# Substitutions in a minibinder against UDP-N-acetylmuramoylalanyl-D-glutamate--2,6-diaminopimelate ligase

The target was bacterial UDP-N-acetylmuramoylalanyl-D-glutamate--2,6-diaminopimelate ligase, possibly a single domain of it.

Target sequence: MTELHKKSGKIPLRIDPKLHEALVEHADMEGRSLNNYLTKLLEEGLQPKTFEDRQFVGQVISGENFDLTSRLVKISGIYYRYLIDNATVANIAAQYVVIEANGNILTLRELK

Starting binder sequence: SLEKVLEEIRKDFEDFKRYVKRSGNEDLSEFYHNQRRFKADFLKEIEGKSDAAKEEDFRVFRKILNTNFQAFIKHLRSQ

Predicted starting complex, target first:
């Protein structure tokens, strides 16, 4: 019978220096240490969905929820930044499906 | 002043962080960190503006930030 060794949690990692610099910058933008940020990314890779993925991806929202001055969209009372993958301008009269969520950004697709 | 509104936002984030720690809720923790990234992105977008314009933009941002936390907490409570 094979016994499982308890892992220490210490992982030697060598990555492209440009990737290393990008990771430091992104961690700083979120107010996280580098180690905390890396742990978050690794956990996301092992877990199927975030809160926004579970709650919002696949939902249809009215363009009336755009705040065009701030360039935000409101869903369930929460303001998110957005990208629209099939249009350059948000249309208050259209409807949108949430196709992806990444942190504070929702990717929307205009229903035509 | 711009410096004053930024200090107010910093204090708001410290209050949110304490609330997040007390909650132990991982969704709320992730939401907190996403709001910090939101502030960083916002700062980059307005970096070229005058200090007076930045001050006004950050006061609007502060309202958005507080709205987002209250709405998220309300959402968690309704589940």
């Amino acid at each position: 019978m094979t016994e499982l060794h308890k892992k220490s949690g210490k992982i030697p990692l060598r990555i492209d220096p440009k990737l290393h610099e990008a990771l430091v910058e992104h961690a700083d933008m979120e107010g996280r240490s580098l180690n905390n940020y890396l742990t978050k990314l690794l956990e996301e890779g092992l877990q199927p969905k975030t809160f926004e993925d579970r709650q919002f991806v696949g939902q249809v929202i009215s363009g009336e929820n755009f705040d065009l001055t701030s360039r935000l969209v409101k869903i369930s009372g929460i303001y998110y930044r957005y990208l629209i993958d099939n249009a350059t301008v948000a249309n208050i009269a259209a409807q949108y499906v949430v196709i992806e969520a990444n942190g504070n950004i929702l990717t929307l697709r205009e229903l035509k | 002043s711009l410096e004053k509104v930024l200090e107010e936002i910093r204090k708001d984030f410290e209050d949110f962080k304490r609330y997040v720690k007390r909650s132990g809720n991982e969704d709320l923790s992730e939401f907190y960190h996403n709001q910090r990234r939101f502030k960083a992105d916002f700062l980059k977008e307005i970096e070229g503006k005058s200090d007076a314009a930045k001050e006004e933009d950050f006061r609007v941002f502060r309202k958005i930030l507080n709205t987002n936390f209250q709405a998220f907490i309300k959402h968690l409570r309704s589940q």

All structures and outcomes described here were predicted by computation, and none was measured in an experiment.

## Step 1: Q79E

Applied to the starting binder, Q79E was predicted to be neutral for binding. Q79, the binder's C-terminal residue, had only grazed target F51 and Q55, and glutamate made no lasting contact. So marginal a contact apparently mattered little, and the starting design remained the parent sequence.

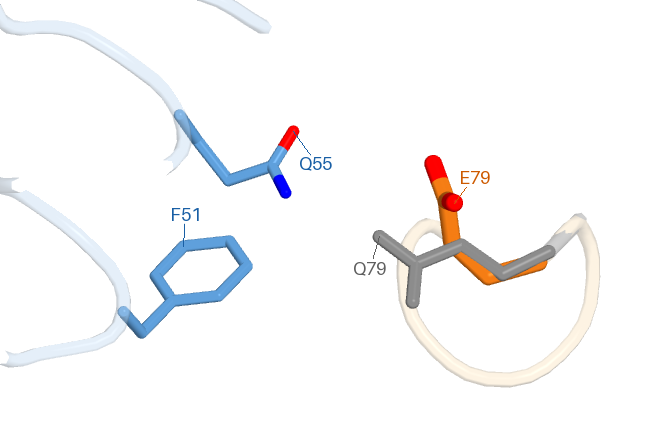
Q79E beside target F51 and Q55, with the old side chain in gray, the new one in orange and target residues in blue. Here and below, any dashes link polar atoms that lie close in one sampled model; some don't hold up in repeat predictions, and the text doesn't count them.

## Step 2: S29G+A40G+N68F

Predicted affinity following S29G+A40G+N68F turned out much lower, and no reliable complex emerged. In the binder's second helix, S29 had no stable contact and A40 rested against target M29. N68, in the third helix, lay against target I78 and Y79 and hydrogen-bonded to the Y79 backbone. Phenylalanine cannot make that bond, and glycines tend to destabilize helices, so either may have contributed. All three were discarded.

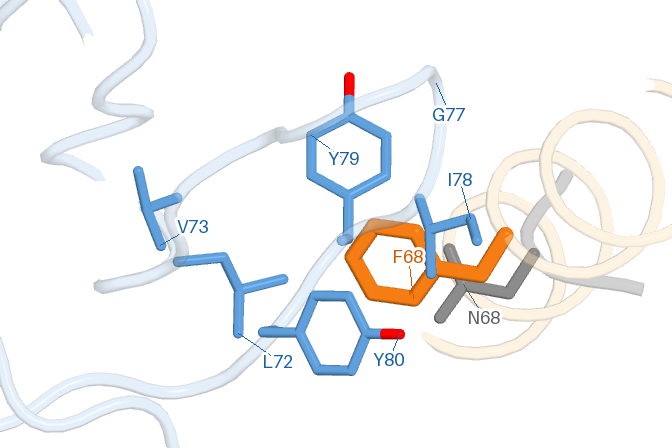
N68F laid onto the parent's pose, near target G77, I78, Y79 and Y80.

## Step 3: Q70K

When Q70K was introduced into the parent sequence, modelled binding was essentially unchanged. Neither side chain at this third-helix position engaged the target, so the added charge had no evident partner. Q70 was retained.

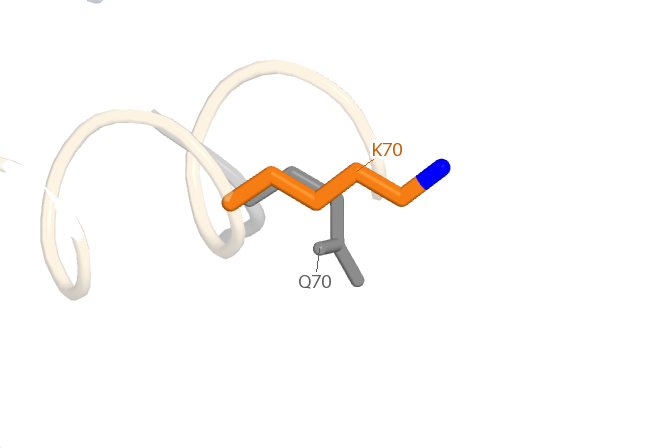
Q70K, with no target residue close enough to be drawn.

## Step 4: E30Q+A40V+N68D

Once E30Q+A40V+N68D was introduced, the design was expected to bind far more weakly, and its placement became uncertain. Glutamine removed the charge behind binder E30's salt bridge with target R32, and valine added branching beside target M29. Aspartate kept the shape of N68 but lacked the amide that can donate a hydrogen bond to a backbone. These effects could not be separated, and the parent stood.

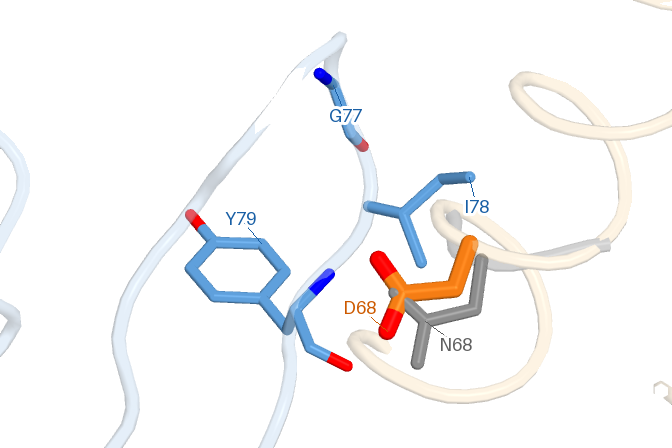
N68D superimposed on the parent's pose, with target G77, I78 and Y79.

## Step 5: H33D

The modelled interface after H33D was plausibly more stable, and this variant became the parent sequence. H33, in the second helix, had leaned against target R32, whereas aspartate made no steady contact, so no new bond at this position explained the gain.

Its neighbors did change partners. Binder E30 now lay by target T50 and E52 instead of R32, and binder R37 had left target H26, M29 and E30 for the vicinity of N102 and N104. This suggested that the binder sat differently on the target.

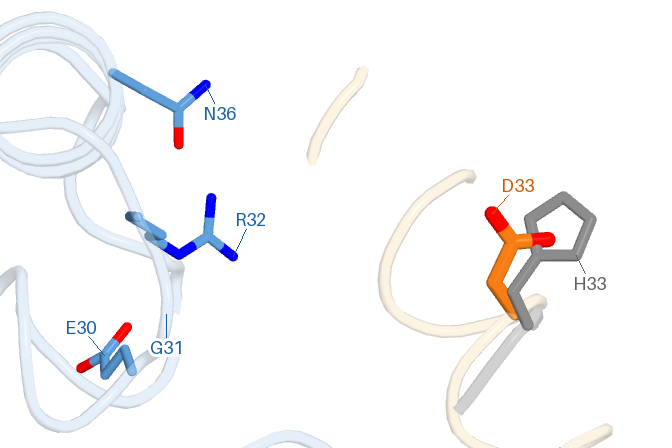
H33D with target E30, G31, R32 and N36.

## Step 6: R18K

R18K was predicted to be neutral for binding the target. It exchanged one positive side chain for another in the binder's first helix, where neither had a persistent target contact. It was not carried forward.

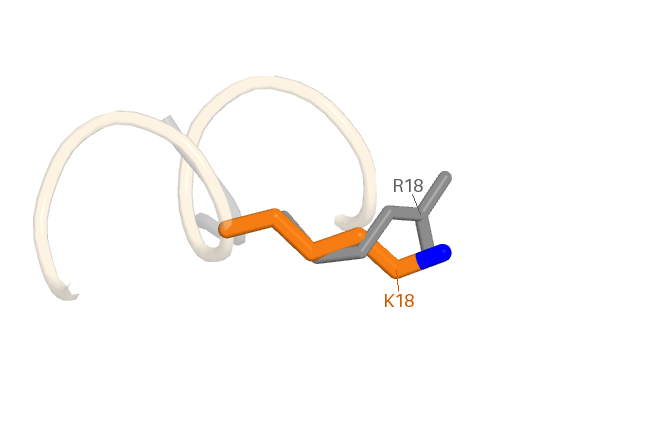
R18K, with no target residue near enough to appear.

## Step 7: E30P+E45Q+F72V

Computed affinity following E30P+E45Q+F72V fell sharply, leaving no trustworthy pose. Proline, a helix breaker, entered the second helix beside target T50. Glutamine removed the charge that paired binder E45 with target R71, and valine shortened the side chain that had covered target F51 and I78. Any of these could have been costly, and none was kept.

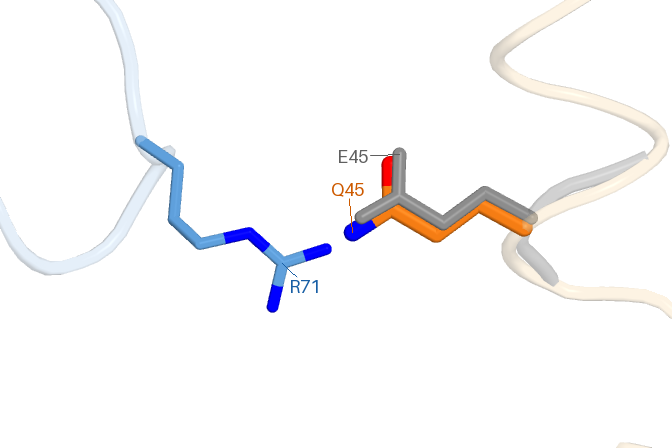
E45Q placed on the parent's pose, next to target R71.

## Step 8: N34S

With N34S in the parent sequence, predicted binding was weakened. N34, in the second helix, had fitted against G103 in a target loop, while serine only brushed G103 and N104. Glycine has no side chain, so a partner must reach in to meet it, and the shorter serine probably did so less well in this setting. Asparagine stayed.

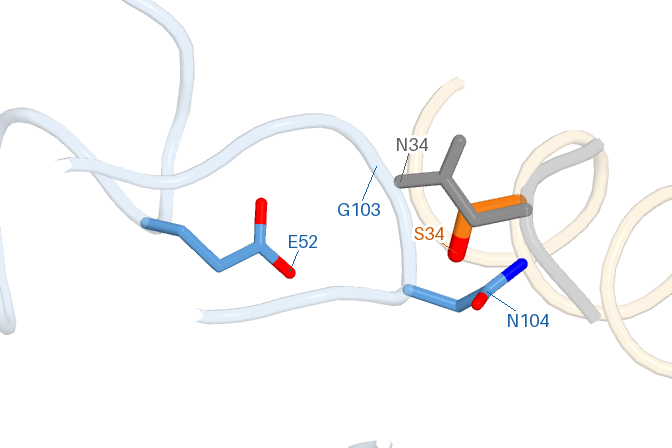
N34S near target E52, G103 and N104.

## Step 9: N34D

Once N34D was introduced, the design became a much weaker binder in the model and was set aside. Aspartate preserved the contact with target G103 but brought a negative charge close to target E52. Because asparagine and aspartate are almost the same size, repulsion was the likeliest explanation.

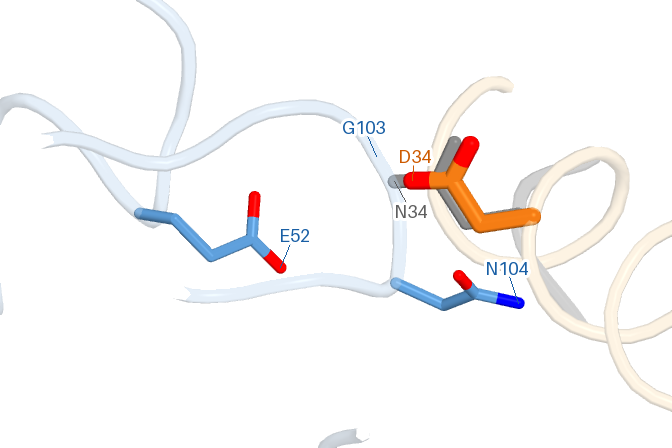
N34D with target E52, G103 and N104.

## Step 10: R37M

The predicted interface after R37M was plausibly as stable as before. In this parent, R37 of the second helix only skimmed target N102 and N104, and methionine likewise skimmed N104. The positive charge seemed dispensable, but the parent was left unchanged.

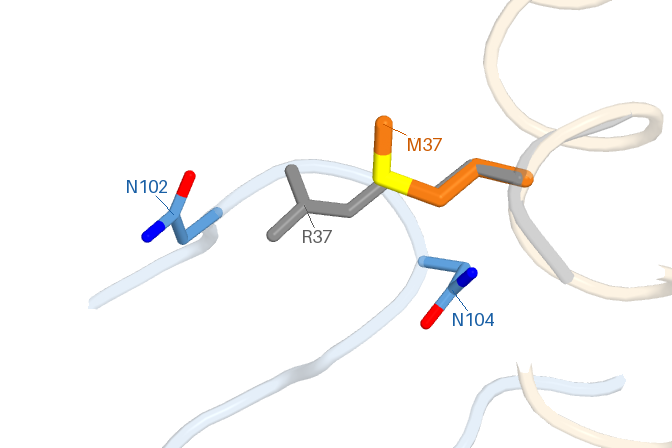
R37M beside target N102 and N104.

## Step 11: R37G

Applied to the same parent, R37G was also predicted to be neutral. Glycine kept a faint contact with target N104, and binder D41 gained a hydrogen bond to that residue. Together with the previous step, this implied that the side chain at 37 contributed little. R37 remained.

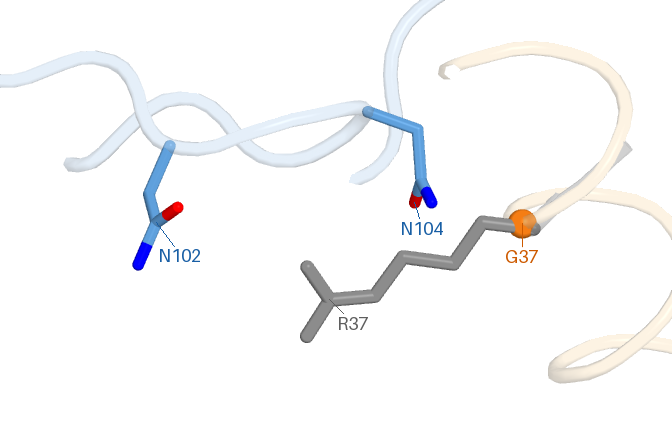
R37G beside target N102 and N104.

## Step 12: E30R+N34S+F58L

Predicted affinity following E30R+N34S+F58L was about the same, so the parent was retained. Arginine removed the like-charge pairing of binder E30 with target E52 and lightly touched target P48, K49 and T50. Serine sat against target G103, and its backbone hydrogen-bonded to N104. Position 58, in the third helix, had no steady contact with either side chain.

Since N34S alone had been unfavorable, something here apparently offset it. Relief of repulsion at position 30 was a reasonable candidate, though it was not tested alone.

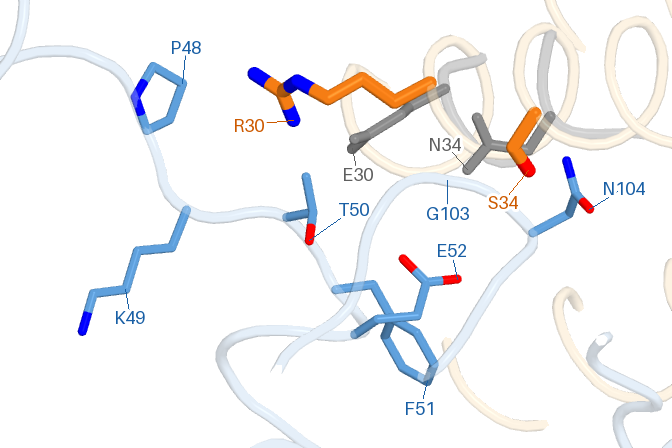
N34S and E30R with target P48, K49, T50, E52, G103 and N104.

## Step 13: D27F

When D27F was introduced, modelled binding was greatly weakened and no convincing arrangement was found. D27, early in the second helix, had lain against target F51 and formed a salt bridge with target R54. An aromatic ring might seem a good neighbor for F51, but it gave up the charge pair and added bulk, probably at a cost. D27 was kept.

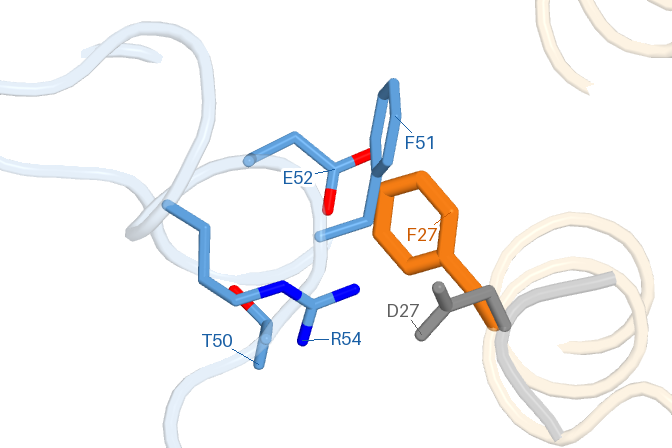
D27F laid onto the parent's pose, near target T50, F51, E52 and R54.

## Step 14: D27E+N34L+D41S

With D27E+N34L+D41S, the design was expected to be a far weaker binder, without a dependable pose. Glutamate kept the charge facing target R54 but lengthened the side chain. Leucine put a nonpolar group against target G103, and serine gave up the salt bridge from binder D41 to target R81. The loss could not be assigned to any one of these second-helix changes, and all were dropped.

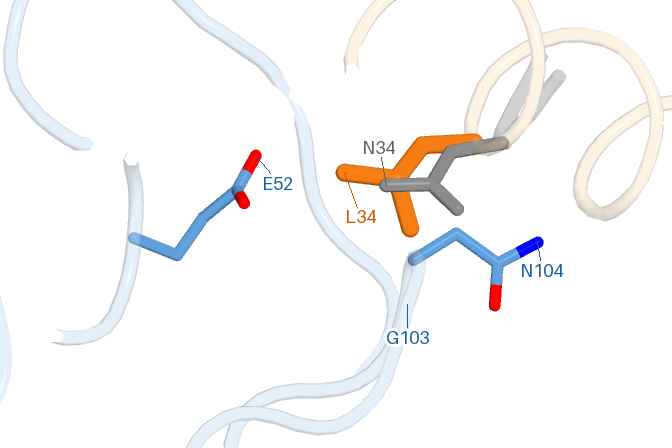
N34L superimposed on the parent's pose, with target E52, G103 and N104.

## Step 15: H75I

The computed interface after H75I was plausibly more stable. H75, late in the third helix, had contacted target F51, while isoleucine reached both F51 and I78. A branched hydrocarbon probably suited this nonpolar patch better than a polar ring did. The parent sequence now carried H33D+H75I.

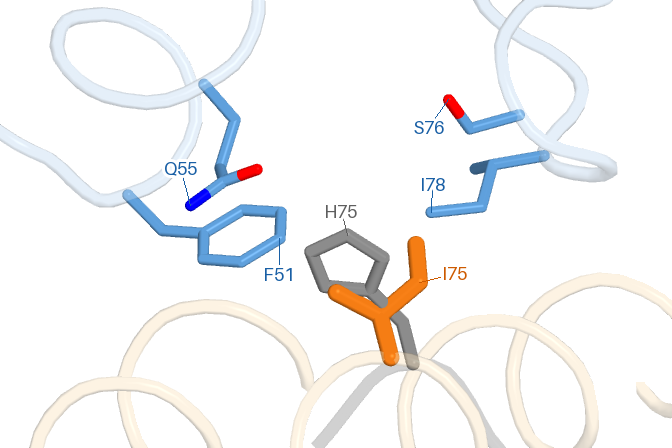
H75I among target F51, Q55, S76 and I78.

## Step 16: E30R+D41Q+F72R

Applied to this binder, E30R+D41Q+F72R was predicted to be beneficial, and all three substitutions entered the parent sequence. R30 only grazed target P48 but ended the like-charge pairing with E52. Q41 traded the salt bridge with target R81 for hydrogen bonds to both R81 and N104, while still resting against R81. R72 lay against target F51 and I78 as phenylalanine had, presumably using its long hydrocarbon stem.

Elsewhere, binder N34 gained a hydrogen bond to the backbone of target G103, and binder I75 lost its contact with target I78. The richer hydrogen bonding and reduced repulsion could both have helped, but no single substitution could be credited.

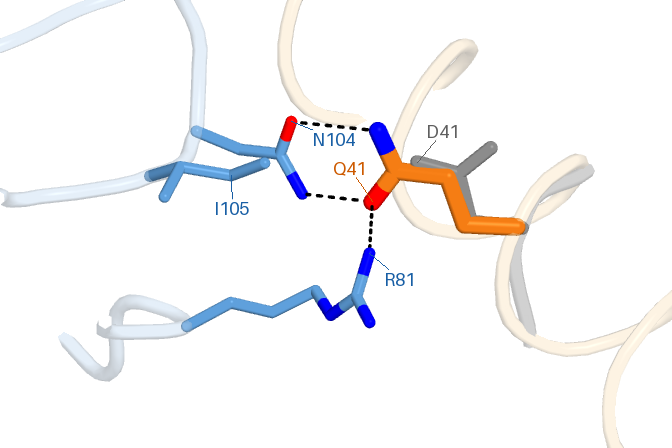
D41Q with target R81, N104 and I105.

## Step 17: I64V+N68L+A71Q

Predicted affinity following I64V+N68L+A71Q turned out far lower, and the binder could not be placed with confidence. All three positions lay in the third helix. Valine shortened the side chain meeting target L72 and Y79, leucine could not hydrogen-bond to the Y79 backbone, and glutamine may have crowded the spot where alanine met target G77. The variant was rejected.

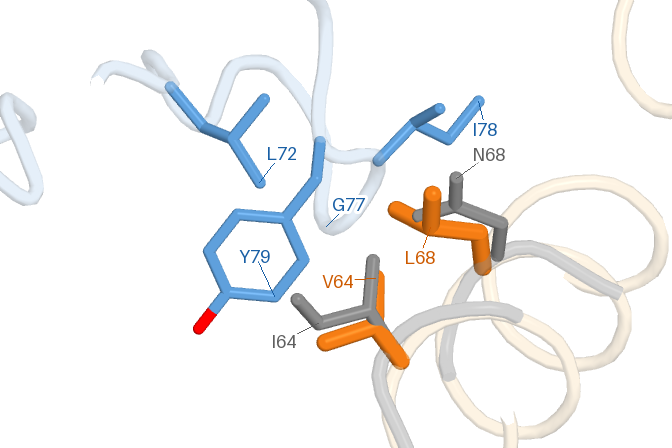
N68L and I64V placed on the parent's pose, near target L72, G77, I78 and Y79.

## Step 18: N68L

When N68L alone was introduced, modelled binding was again severely weakened, with no reliable pose. This substitution was therefore sufficient for a loss like that in the previous step. Leucine is close to asparagine in size and might have suited target I78 and Y79, so the missing hydrogen bond to the strand backbone was the probable cause. N68 stayed.

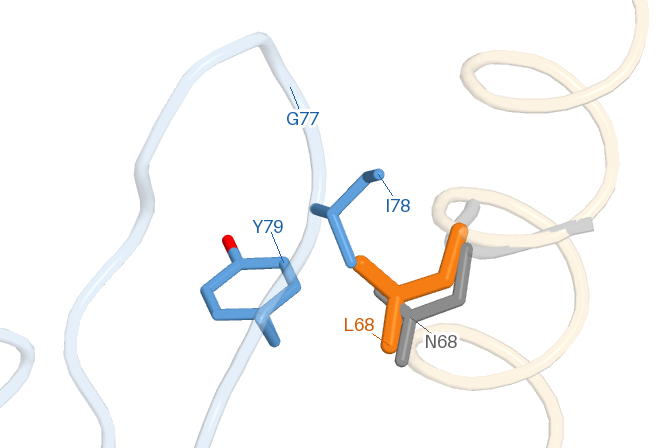
N68L laid onto the parent's pose, with target G77, I78 and Y79.

## Step 19: N34D+E45Y+N68H

Once N34D+E45Y+N68H was introduced, the design was predicted to bind much more weakly, and its position on the target was unresolved. N34D, already costly alone, replaced the amide that now bonded to the backbone of target G103. Tyrosine removed binder E45's salt bridges with target R71 and R81. Histidine can donate a hydrogen bond, but perhaps not with the geometry of N68. Their shares in the loss were unknown, and none was adopted.

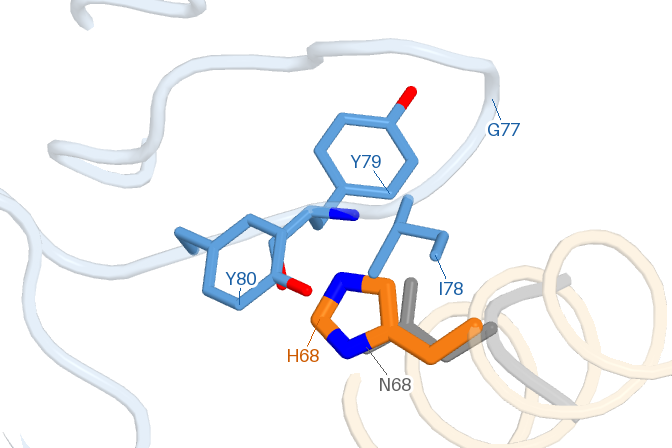
N68H superimposed on the parent's pose, near target G77, I78, Y79 and Y80.

## The resulting design

The best design carried E30R+H33D+D41Q+F72R+H75I. It was predicted to bind far better than the starting binder, with a confidently modelled interface.

Final binder sequence: SLEKVLEEIRKDFEDFKRYVKRSGNEDLSRFYDNQRRFKAQFLKEIEGKSDAAKEEDFRVFRKILNTNFQARIKILRSQ

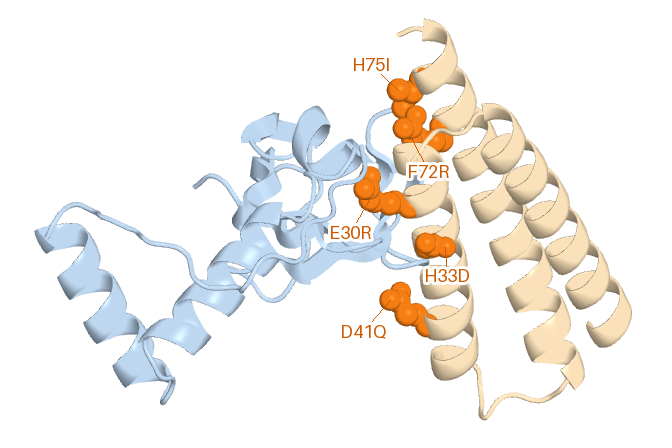
The final complex, with the target in pale blue, the binder in pale orange and side chains that differ from the start as orange spheres.

## What this target wants from a binder

The predictions favored an interface carried by the binder's second and third helices, with precisely placed polar groups. Asparagine at 68 bonded to the backbone of target Y79, and every variant replacing it fared much worse, although only leucine was tested alone. Asparagine at 34 met the target's G103 loop, and aspartate at 27 paired with target R54. Glutamate at 45 and glutamine at 41 served target R71, R81 and N104, though neither position was varied by itself.

Around these, the models favored nonpolar contact. Binder F31, R72 and I75 covered the target's F51 and I78 patch, with isoleucine preferred over histidine at 75. Binder F38, I64 and T67 lay across target L72, Y79 and R81, and the small A71 fitted against target G77. Aspartate was preferred over histidine at 33 despite making no steady contact, while the substitutions tried at 18, 37, 70 and 79 made little difference.

The predictions argued against negative charge near target E52, clearly at binder position 34 and possibly at 30. They also argued against replacing the polar anchors at 27 and 68 with hydrophobic side chains, even where the neighboring target surface was nonpolar.